The target is a glutathione-dependent peroxiredoxin from bacteria, possibly one domain of a longer protein. Enzymes of this family break down peroxides using a reactive cysteine.

Target: MTIVVGSRLPNAPILRVTNSEIETVDLNDVFAGRRVAIFGMPGAFTSTCSRAHLPNIIGQKEQLMDAGLDEVAILTVNDSFVLRAWGRASGAYEAGLTMLGDAGSTFTKAVGLSFTVPATGFYDRSQRYALVVNDGVVEHFLLEETRSEITTSSADALLKALG

The site is a patch built from several segments: loop residues T18, N19 and S20; the stretch A32 to R35; the helix and loop from E62 to D70; the segment Y93 to T98; and N134 with D135. Its charge is mixed, with acidic D70 and E94 close to basic R34 and R35.

The binder is a nanobody, and both chains are numbered sequentially as shown.

Starting nanobody: QVQLVESGGGLVQAGGSLRLSCAASGFTVSEQRMAWYRQAPGKEREWVAAIKGKKGLIRYADSVKGRFTISRDNAKNTVYLQMNSLKPEDTAVYYCNVDIYYKGGPNKQYWGQGTQVTVSA

Co-folded model of the target and the binder:
């Protein structure tokens, strides 16, 4: 069942990947008491994610924080090594973004936002979305209707939704 | 060096009031996210309230809305939690928390030692 506003984040193991550490966490634990944006997208180093979505988020990180967010996180279905390399190469770590690896797609499947395209080697990958959670409860959910567009899930769209 | 020192806890009867203080050093409270959390025996630590940034954006957990007020005195670098209409279920150790900006990943959190609040029936 697809996640909706008012839902609590599922308890699923996620890799929190910083420049120096890889840690298995539960998002309800580490986001307790925080108002957090989670941007889900198909994968590190992929064209739209690297060329458009992540740069847009990086460029708006300060405005998102000023709008009342305590943390801005990127979530992909990737192993920690790929994700760390992406965090370094993209400027995401320098911008202070949290990089989340849903390596087994457990979280992505639990929220009902997985997709598979065998022809491109995408298995159980994350659809493109933005969530805002407050103390683990979803306040905003913006889902892209196509995987290649950055419209409803952009940082700009989220800023408008935050008011 | 970042330090957070909570005070003001104690024993109070249901319906009573307490005011907690968190004296901070090593950073400026008005530039950070400051929060109160609490932990009752045998339970996970839970968030209570937060005040953030120069605008002083405030949020409360649903269980305390209308009863608790977070505030700060920037001149004293101190954050407060005014707790009114206390209930036995508010019994917990209350912790002050800060997020300090860290460029290599998520903000780094610091915690105080906690102050005990006990609400008798």
């Amino acid at each position: 069942m697809t996640i909706v506003v008012g839902s609590r984040l599922p308890n699923a193991p996620i890799l929190r990947v910083t420049n120096s550490e890889i840690e298995t966490v539960d998002l309800n634990d580490v986001f307790a008491g925080r108002r957090v944006a989670i941007f889900g997208m198909p994968g590190a180093f992929t064209s739209t994610c690297s060329r458009a979505h992540l740069p847009n988020i990086i460029g708006q990180k300060e405005q998102l924080m000023d709008a009342g967010l305590d943390e801005v996180a990127i979530l992909t279905v990737n192993d920690s090594f790929v994700l760390r390399a992406w965090g370094r190469a993209s400027g995401a770590y320098e911008a202070g973004l949290t990089m989340l690896g849903d390596a087994g797609s457990t979280f992505t499947k639990a929220v009902g936002l997985s997709f598979t395209v065998p022809a491109t080697g995408f298995y159980d990958r994350s659809q493109r979305y933005a969530l805002v959670v407050n103390d683990g409860v979803v306040e905003h959910f913006l889902l892209e209707e196509t995987r290649s567009e950055i419209t409803t899930s952009s940082a700009d769209a989220l800023l408008k939704a935050l008011g | 060096q970042v330090q957070l020192v909570e005070s003001g806890g104690g024993l109070v009867q249901a319906g009573g009031s307490l005011r907690l203080s968190c004296a901070a050093s090593g950073f400026t409270v008005s530039e950070q996210r400051m929060a109160w959390y609490r932990q009752a025996p045998g339970k996970e630590r839970e968030w209570v309230a937060a005040i953030k940034g120069k605008k002083g954006l405030i949020r409360y957990a649903d269980s305390v809305k209308g009863r608790f007020t977070i505030s700060r005195d920037n001149a004293k670098n101190t954050v407060y939690l005014q707790m009114n209409s206390l209930k036995p279920e508010d019994t917990a150790v209350y912790y002050c928390n800060v997020d300090i900006y860290y460029k290599g990943g998520p903000n780094k959190q610091y915690w105080g030692q906690g102050t005990q609040v006990t609400v008798s029936a």

Every structure here was predicted, and the binding verdicts were computed from those models, not measured.

In the starting model, binder R33 (CDR1) and K52 and R59 (CDR2) formed salt bridges with target D70. R33 and R59 also hydrogen-bonded to the backbone of G33, K52 to the backbones of M65 and L69, and R59 to N134. From CDR3, D99 paired with target R34, G104 made a backbone hydrogen bond with N19, and P106 rested against T18. Framework residues Y37 and W47 covered A32, G33 and D135.

## Trial 1

R33→Y + K52→L + R59→N changed CDR1 and CDR2 together. Computed binding went down sharply, and the baseline stayed the starting design. All three original side chains had bridged target D70, and none of the replacements had a reliable placement in the model. The likely reason is charge: tyrosine, leucine and asparagine cannot offer D70 a positive partner.

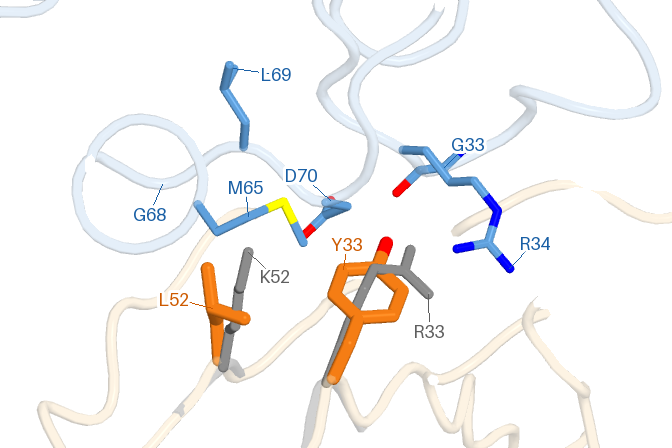
R33→Y and K52→L laid onto the earlier design's pose, near target G33, R34, M65, G68, L69 and D70; old side chains are gray, new ones orange and target residues blue. Each close-up shows one of several predicted models, with close polar atoms joined by dashes; only those that persist from model to model count as bonds in the text.

## Trial 2

L57→A + D99→E + G104→N touched CDR2 once and CDR3 twice. The variant was predicted to bind far worse, so the baseline held. A57 lost the light contact L57 had made with target D66 and G68. E99 kept the salt bridge to R34 but came near target E71, and N104 replaced a backbone hydrogen bond to N19 with slight contact. Repulsion between E99 and E71 may have contributed.

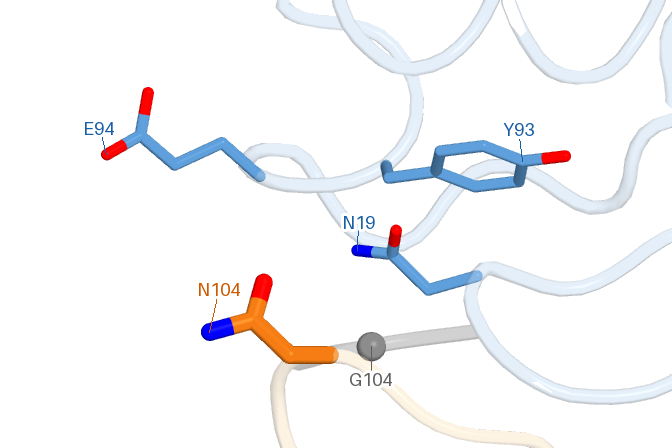
G104→N beside target N19, Y93 and E94.

## Trial 3

R33→T + L57→K + G105→H spread over all three CDRs. It underperformed the baseline in silico by a wide margin and was not carried forward. R33 had bonded to G33 and D70, while L57 and G105 had made only light contacts, G105 with Y93, G96 and L97. None of the new residues could be placed with confidence. Threonine's lack of charge probably left D70 less well matched.

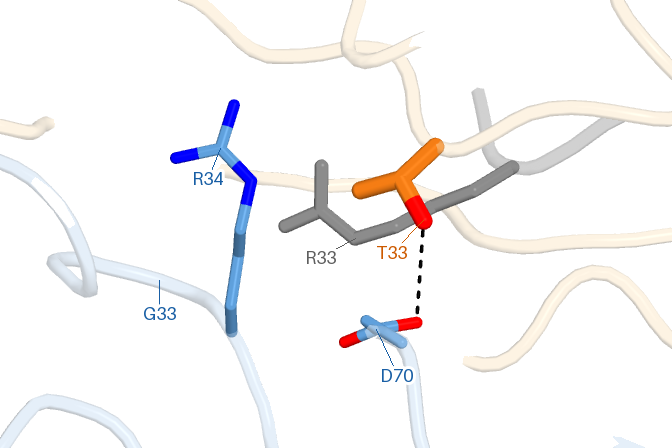
R33→T facing target G33, R34 and D70.

## Trial 4

L57→M + R59→F + D99→E altered two CDR2 positions and one in CDR3. Predicted affinity decreased heavily; the baseline was unchanged. R59 had joined target D70, N134, R35 and the G33 backbone, and D99 had paired with R34, but the model gave no dependable position for any replacement. Phenylalanine can neither carry charge nor hydrogen-bond through its side chain, a plausible cost at 59.

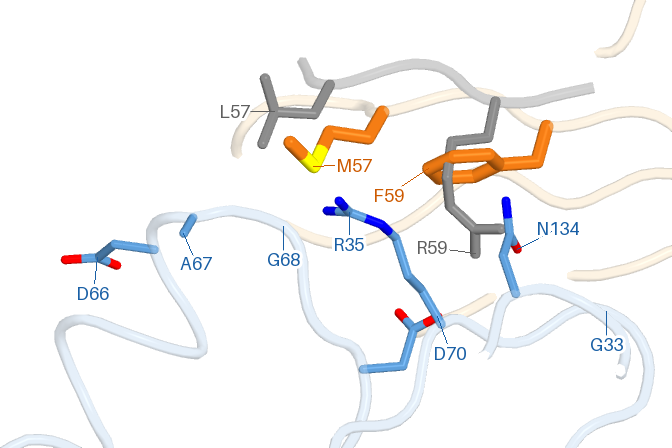
R59→F and L57→M near target G33, R35, D66, A67, G68, D70 and N134.

## Trial 5

R33→Y + D99→T + Y102→L combined one CDR1 change with two in CDR3. The modelled interaction became much weaker, and the baseline remained in place. R33 had bridged target D70 and D99 had bridged R34, whereas Y102 had no steady contact to lose. The new side chains were not reliably placed. Losing a charge at both 33 and 99 is the likeliest explanation, though the two were not separated.

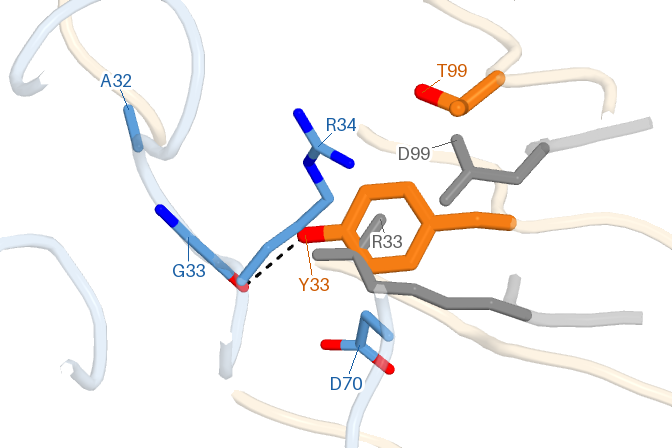
R33→Y and D99→T beside target A32, G33, R34 and D70.

## Trial 6

E31→G + Q32→E + K103→R changed two CDR1 residues and one in CDR3. This variant outperformed the baseline in silico and replaced it. Neither E31 nor Q32 had touched the target steadily, and their replacements did not either. K103 had only grazed target Y93 and E94, and R103 held no steady contact. The contacts do not explain the gain.

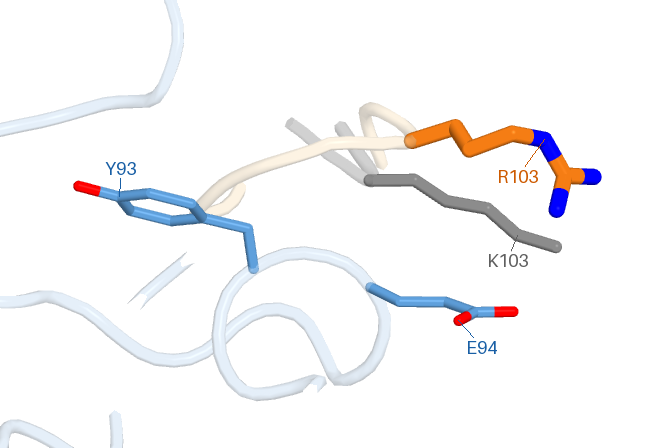
K103→R near target Y93 and E94.

## Trial 7

V29→F + Y101→K + G104→L put one mutation in CDR1 and two in CDR3. Computed binding went up, making this the new baseline. F29, like V29, stayed off the target, and position 101 traded a light touch on E94 for one on E62. L104 packed against target N19, Y93 and E94, where glycine had made slight contact. The larger nonpolar side chain may have helped, although the three changes arrived together.

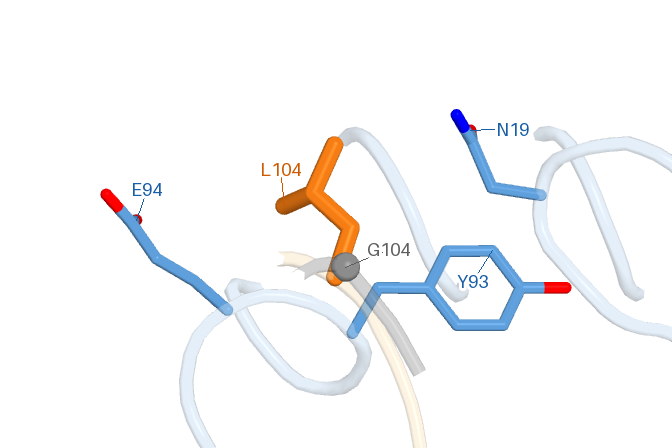
G104→L against target N19, Y93 and E94.

## Trial 8

L57→F + R59→D + L104→N altered two CDR2 positions and one in CDR3. It was predicted to bind far worse than the baseline, which was kept. F57 gained packing on target A67 and G68, and D59 kept the hydrogen bond to N134 but lost R59's packing on R35. N104 contacted N19, Y93 and E94 only lightly. Reversing the charge at 59, in a neighbourhood that includes D70, probably hurt.

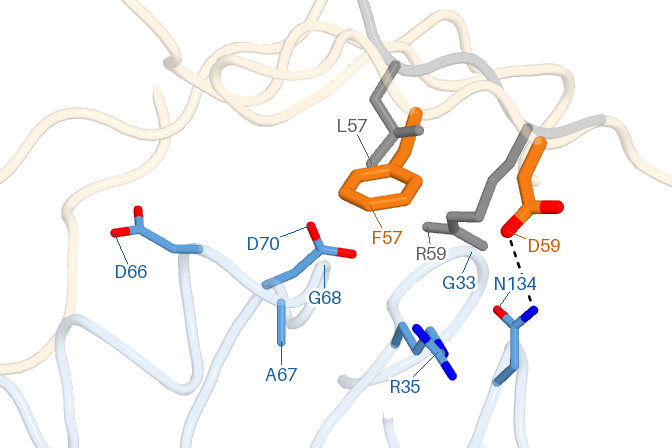
R59→D and L57→F near target G33, R35, D66, A67, G68, D70 and N134.

## Trial 9

L57→I + R103→N + G105→T changed one CDR2 residue and two in CDR3. The modelled interaction weakened, and the baseline stood. I57 touched target D66 and G68 lightly, and N103 grazed E94. G105 had shared a backbone hydrogen bond with Y93; T105 made only slight contact with Y93 and G96. Losing that bond may have outweighed new contacts to target R34 from R33, Y37 and N97.

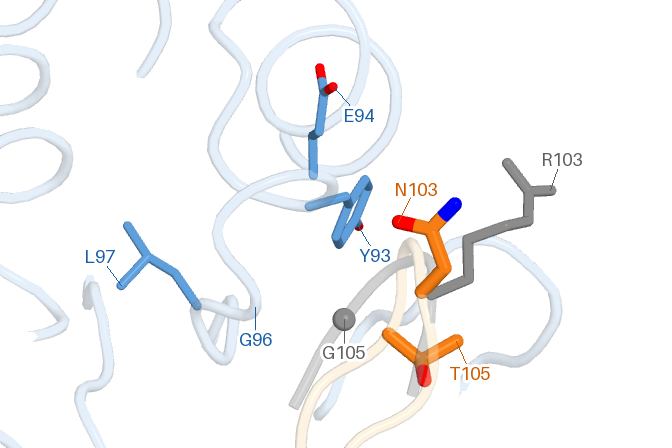
G105→T and R103→N beside target Y93, E94, G96 and L97.

## Trial 10

L57→F + R59→F + P106→Q covered CDR2 and CDR3. Predicted affinity fell by a large amount, leaving the baseline as it was. In that baseline, R59 hydrogen-bonded to target N134 and packed on R35, while P106 packed on T98. No replacement had a trustworthy position. Phenylalanine's inability to replace the polar bond at 59 is one likely factor.

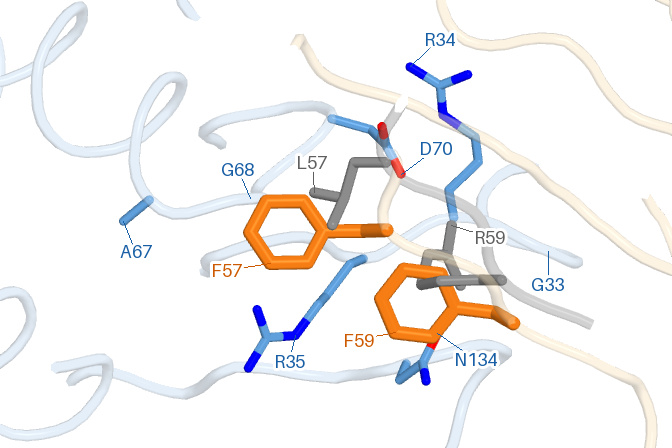
R59→F and L57→F near target G33, R34, R35, A67, G68, D70 and N134.

## Trial 11

R33→Y + K52→T + D99→H changed one residue in each CDR. The variant underperformed the baseline severely in silico and was set aside. R33 and K52 had both bridged target D70, and D99 had bridged R34; the model could not settle any of the new side chains. Neither tyrosine nor threonine supplies the positive charge that D70 had met, which probably mattered.

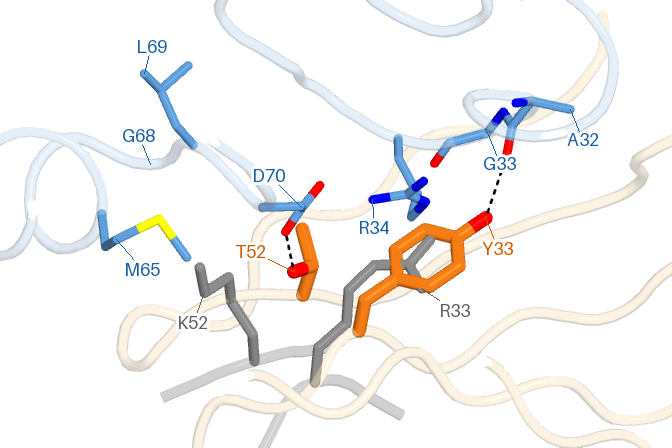
R33→Y and K52→T near target A32, G33, R34, M65, G68, L69 and D70.

## Trial 12

D99→E + P106→Y + N107→M fell entirely in CDR3. Computed binding dropped steeply, so the baseline did not change. D99 had paired with target R34, P106 had packed on T98, and N107 had lightly touched M65. The replacements lacked a confident placement. All three are larger than the originals, so crowding is possible, but the trial cannot show which one mattered.

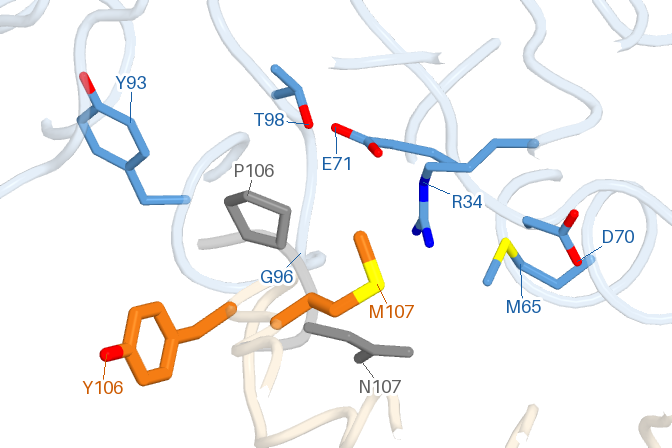
P106→Y and N107→M laid onto the earlier design's pose, near target R34, M65, D70, E71, Y93, G96 and T98.

## Trial 13

L57→I + R103→H + G105→N returned to one CDR2 position and two in CDR3. It was predicted to bind better than the baseline and took its place. I57 still made light contact with target D66 and G68, and H103 made none that was steady. N105 kept the backbone bond with Y93, while its side chain hydrogen-bonded to the backbones of N19 and S20 and packed on N19. A small polar side chain appears to suit this spot, though position 103 changed too. L104 also gained a backbone hydrogen bond to N19.

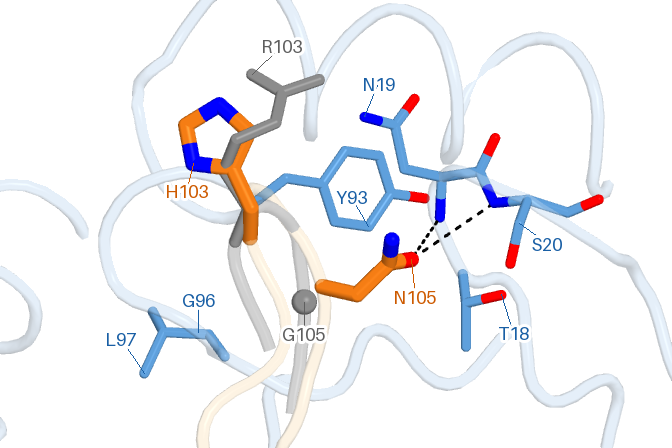
G105→N and R103→H near target T18, N19, S20, Y93, G96 and L97.

## Trial 14

R59→N + L104→I + N105→R changed one CDR2 residue and two neighbours in CDR3. Predicted affinity decreased greatly, and the baseline was retained. R59 had again bridged target D70, L104 had packed on E94, and N105 had held N19, S20 and Y93. None of the new side chains was placed reliably. Loss of positive charge at 59 and extra bulk at 105 are both plausible causes.

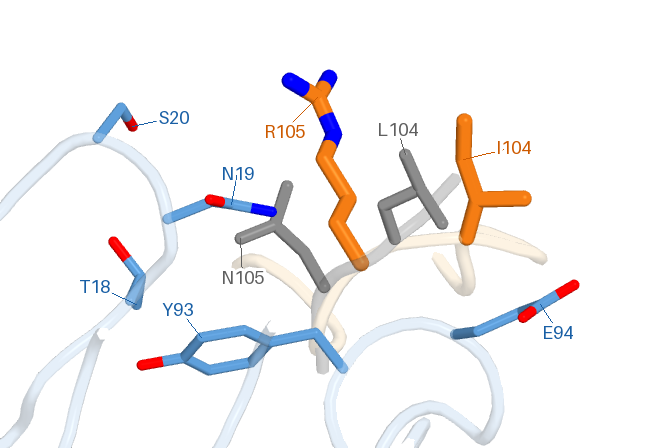
N105→R and L104→I beside target T18, N19, S20, Y93 and E94.

## Trial 15

K52→L + D99→N + L104→F joined one CDR2 mutation to two in CDR3. The modelled interaction was far weaker, so the baseline persisted. K52 had bridged target D70 and bonded to the backbones of M65 and L69, while D99 had bridged R34. The replacements had no settled position. Both charged residues became neutral, which likely cost two salt bridges.

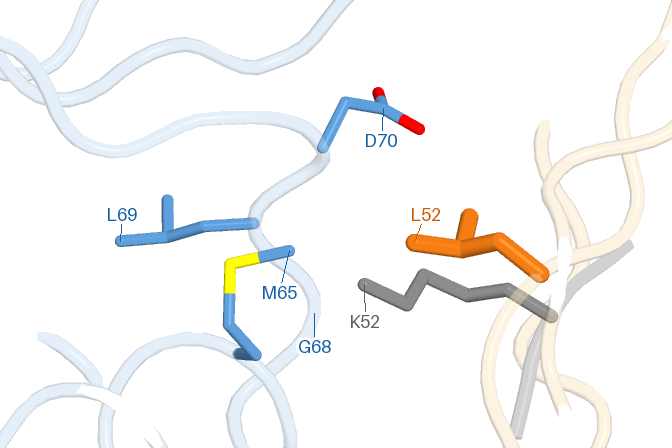
K52→L near target M65, G68, L69 and D70.

## Trial 16

L104→G + N105→G + Q109→E stayed within CDR3. The variant was predicted to bind worse than the baseline, which remained. G104 kept the backbone hydrogen bond to target N19 but lost the packing on E94. G105 kept the backbone bond with Y93 but lost the side-chain bonds to N19 and S20. Position 109 touched R34 lightly before and after. The missing side chains at 104 and 105 probably account for much of the decline.

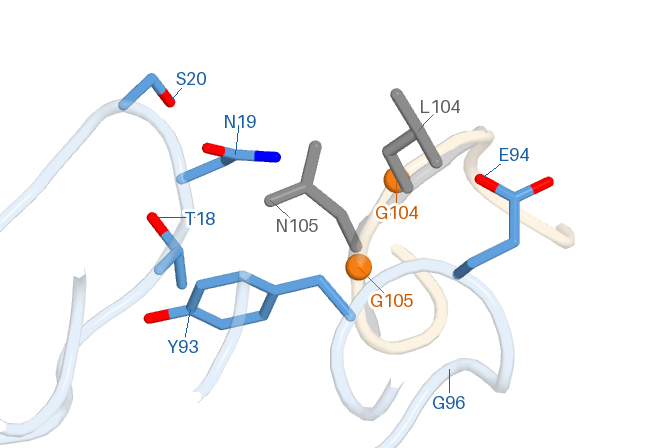
N105→G and L104→G near target T18, N19, S20, Y93, E94 and G96.

## Trial 17

I57→V + R59→I + N107→S altered two CDR2 positions and one in CDR3. It performed far below the baseline in silico and was not adopted. V57 and I59 made no steady contact, so R59's links to target G33, R35, D70 and N134 disappeared. S107 gained a backbone hydrogen bond to R16, but R33 lost its salt bridge with D70. Isoleucine's lack of charge and polarity at 59 is a likely reason.

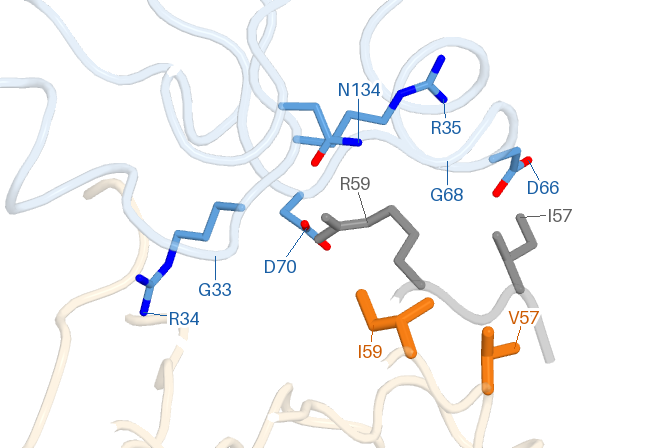
R59→I and I57→V near target G33, R34, R35, D66, G68, D70 and N134.

## The best design

The best design overall was the trial 13 variant, predicted to bind far better than the start. It carries V29→F, E31→G, Q32→E, L57→I, Y101→K, K103→H, G104→L and G105→N.

Final nanobody: QVQLVESGGGLVQAGGSLRLSCAASGFTFSGERMAWYRQAPGKEREWVAAIKGKKGIIRYADSVKGRFTISRDNAKNTVYLQMNSLKPEDTAVYYCNVDIKYHLNPNKQYWGQGTQVTVSA

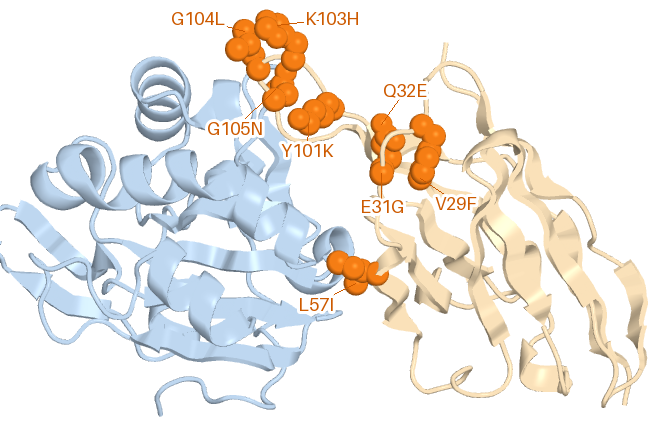
The whole final complex, with the target pale blue, the nanobody pale orange and the side chains that differ from the start shown as orange spheres.

## What this target wants from a binder

The predictions favor positive side chains at binder positions 33, 52 and 59, grouped around target D70. Arginine at 33 and 59 also reaches the G33 backbone, and lysine at 52 reaches M65 and L69. Every replacement tried at these positions, whether neutral or, at 59, negative, came in a variant predicted to bind far worse. Those changes were always combined with others, so the cost of each one is unknown.

Position 99 favors aspartate, opposite target R34. Glutamate has the same charge, yet each variant containing it did much worse, so charge alone may not be enough.

In CDR3, the predictions favor leucine at 104 and asparagine at 105, beside N19, S20, Y93 and E94. Asparagine, isoleucine, phenylalanine and a return to glycine at 104 all appeared in weaker variants, as did histidine, threonine, arginine and glycine at 105. Proline at 106 is best kept, since glutamine and tyrosine there came only with large predicted losses.

Position 57 is less clear: isoleucine appeared in both a weaker and a stronger variant, so its partners probably decided the result. The gains that came with changes at 29, 31, 32, 101 and 103 have no clear explanation in the contacts. Y37 and W47, which cover A32, G33 and D135, were never varied, so keeping them is the cautious choice.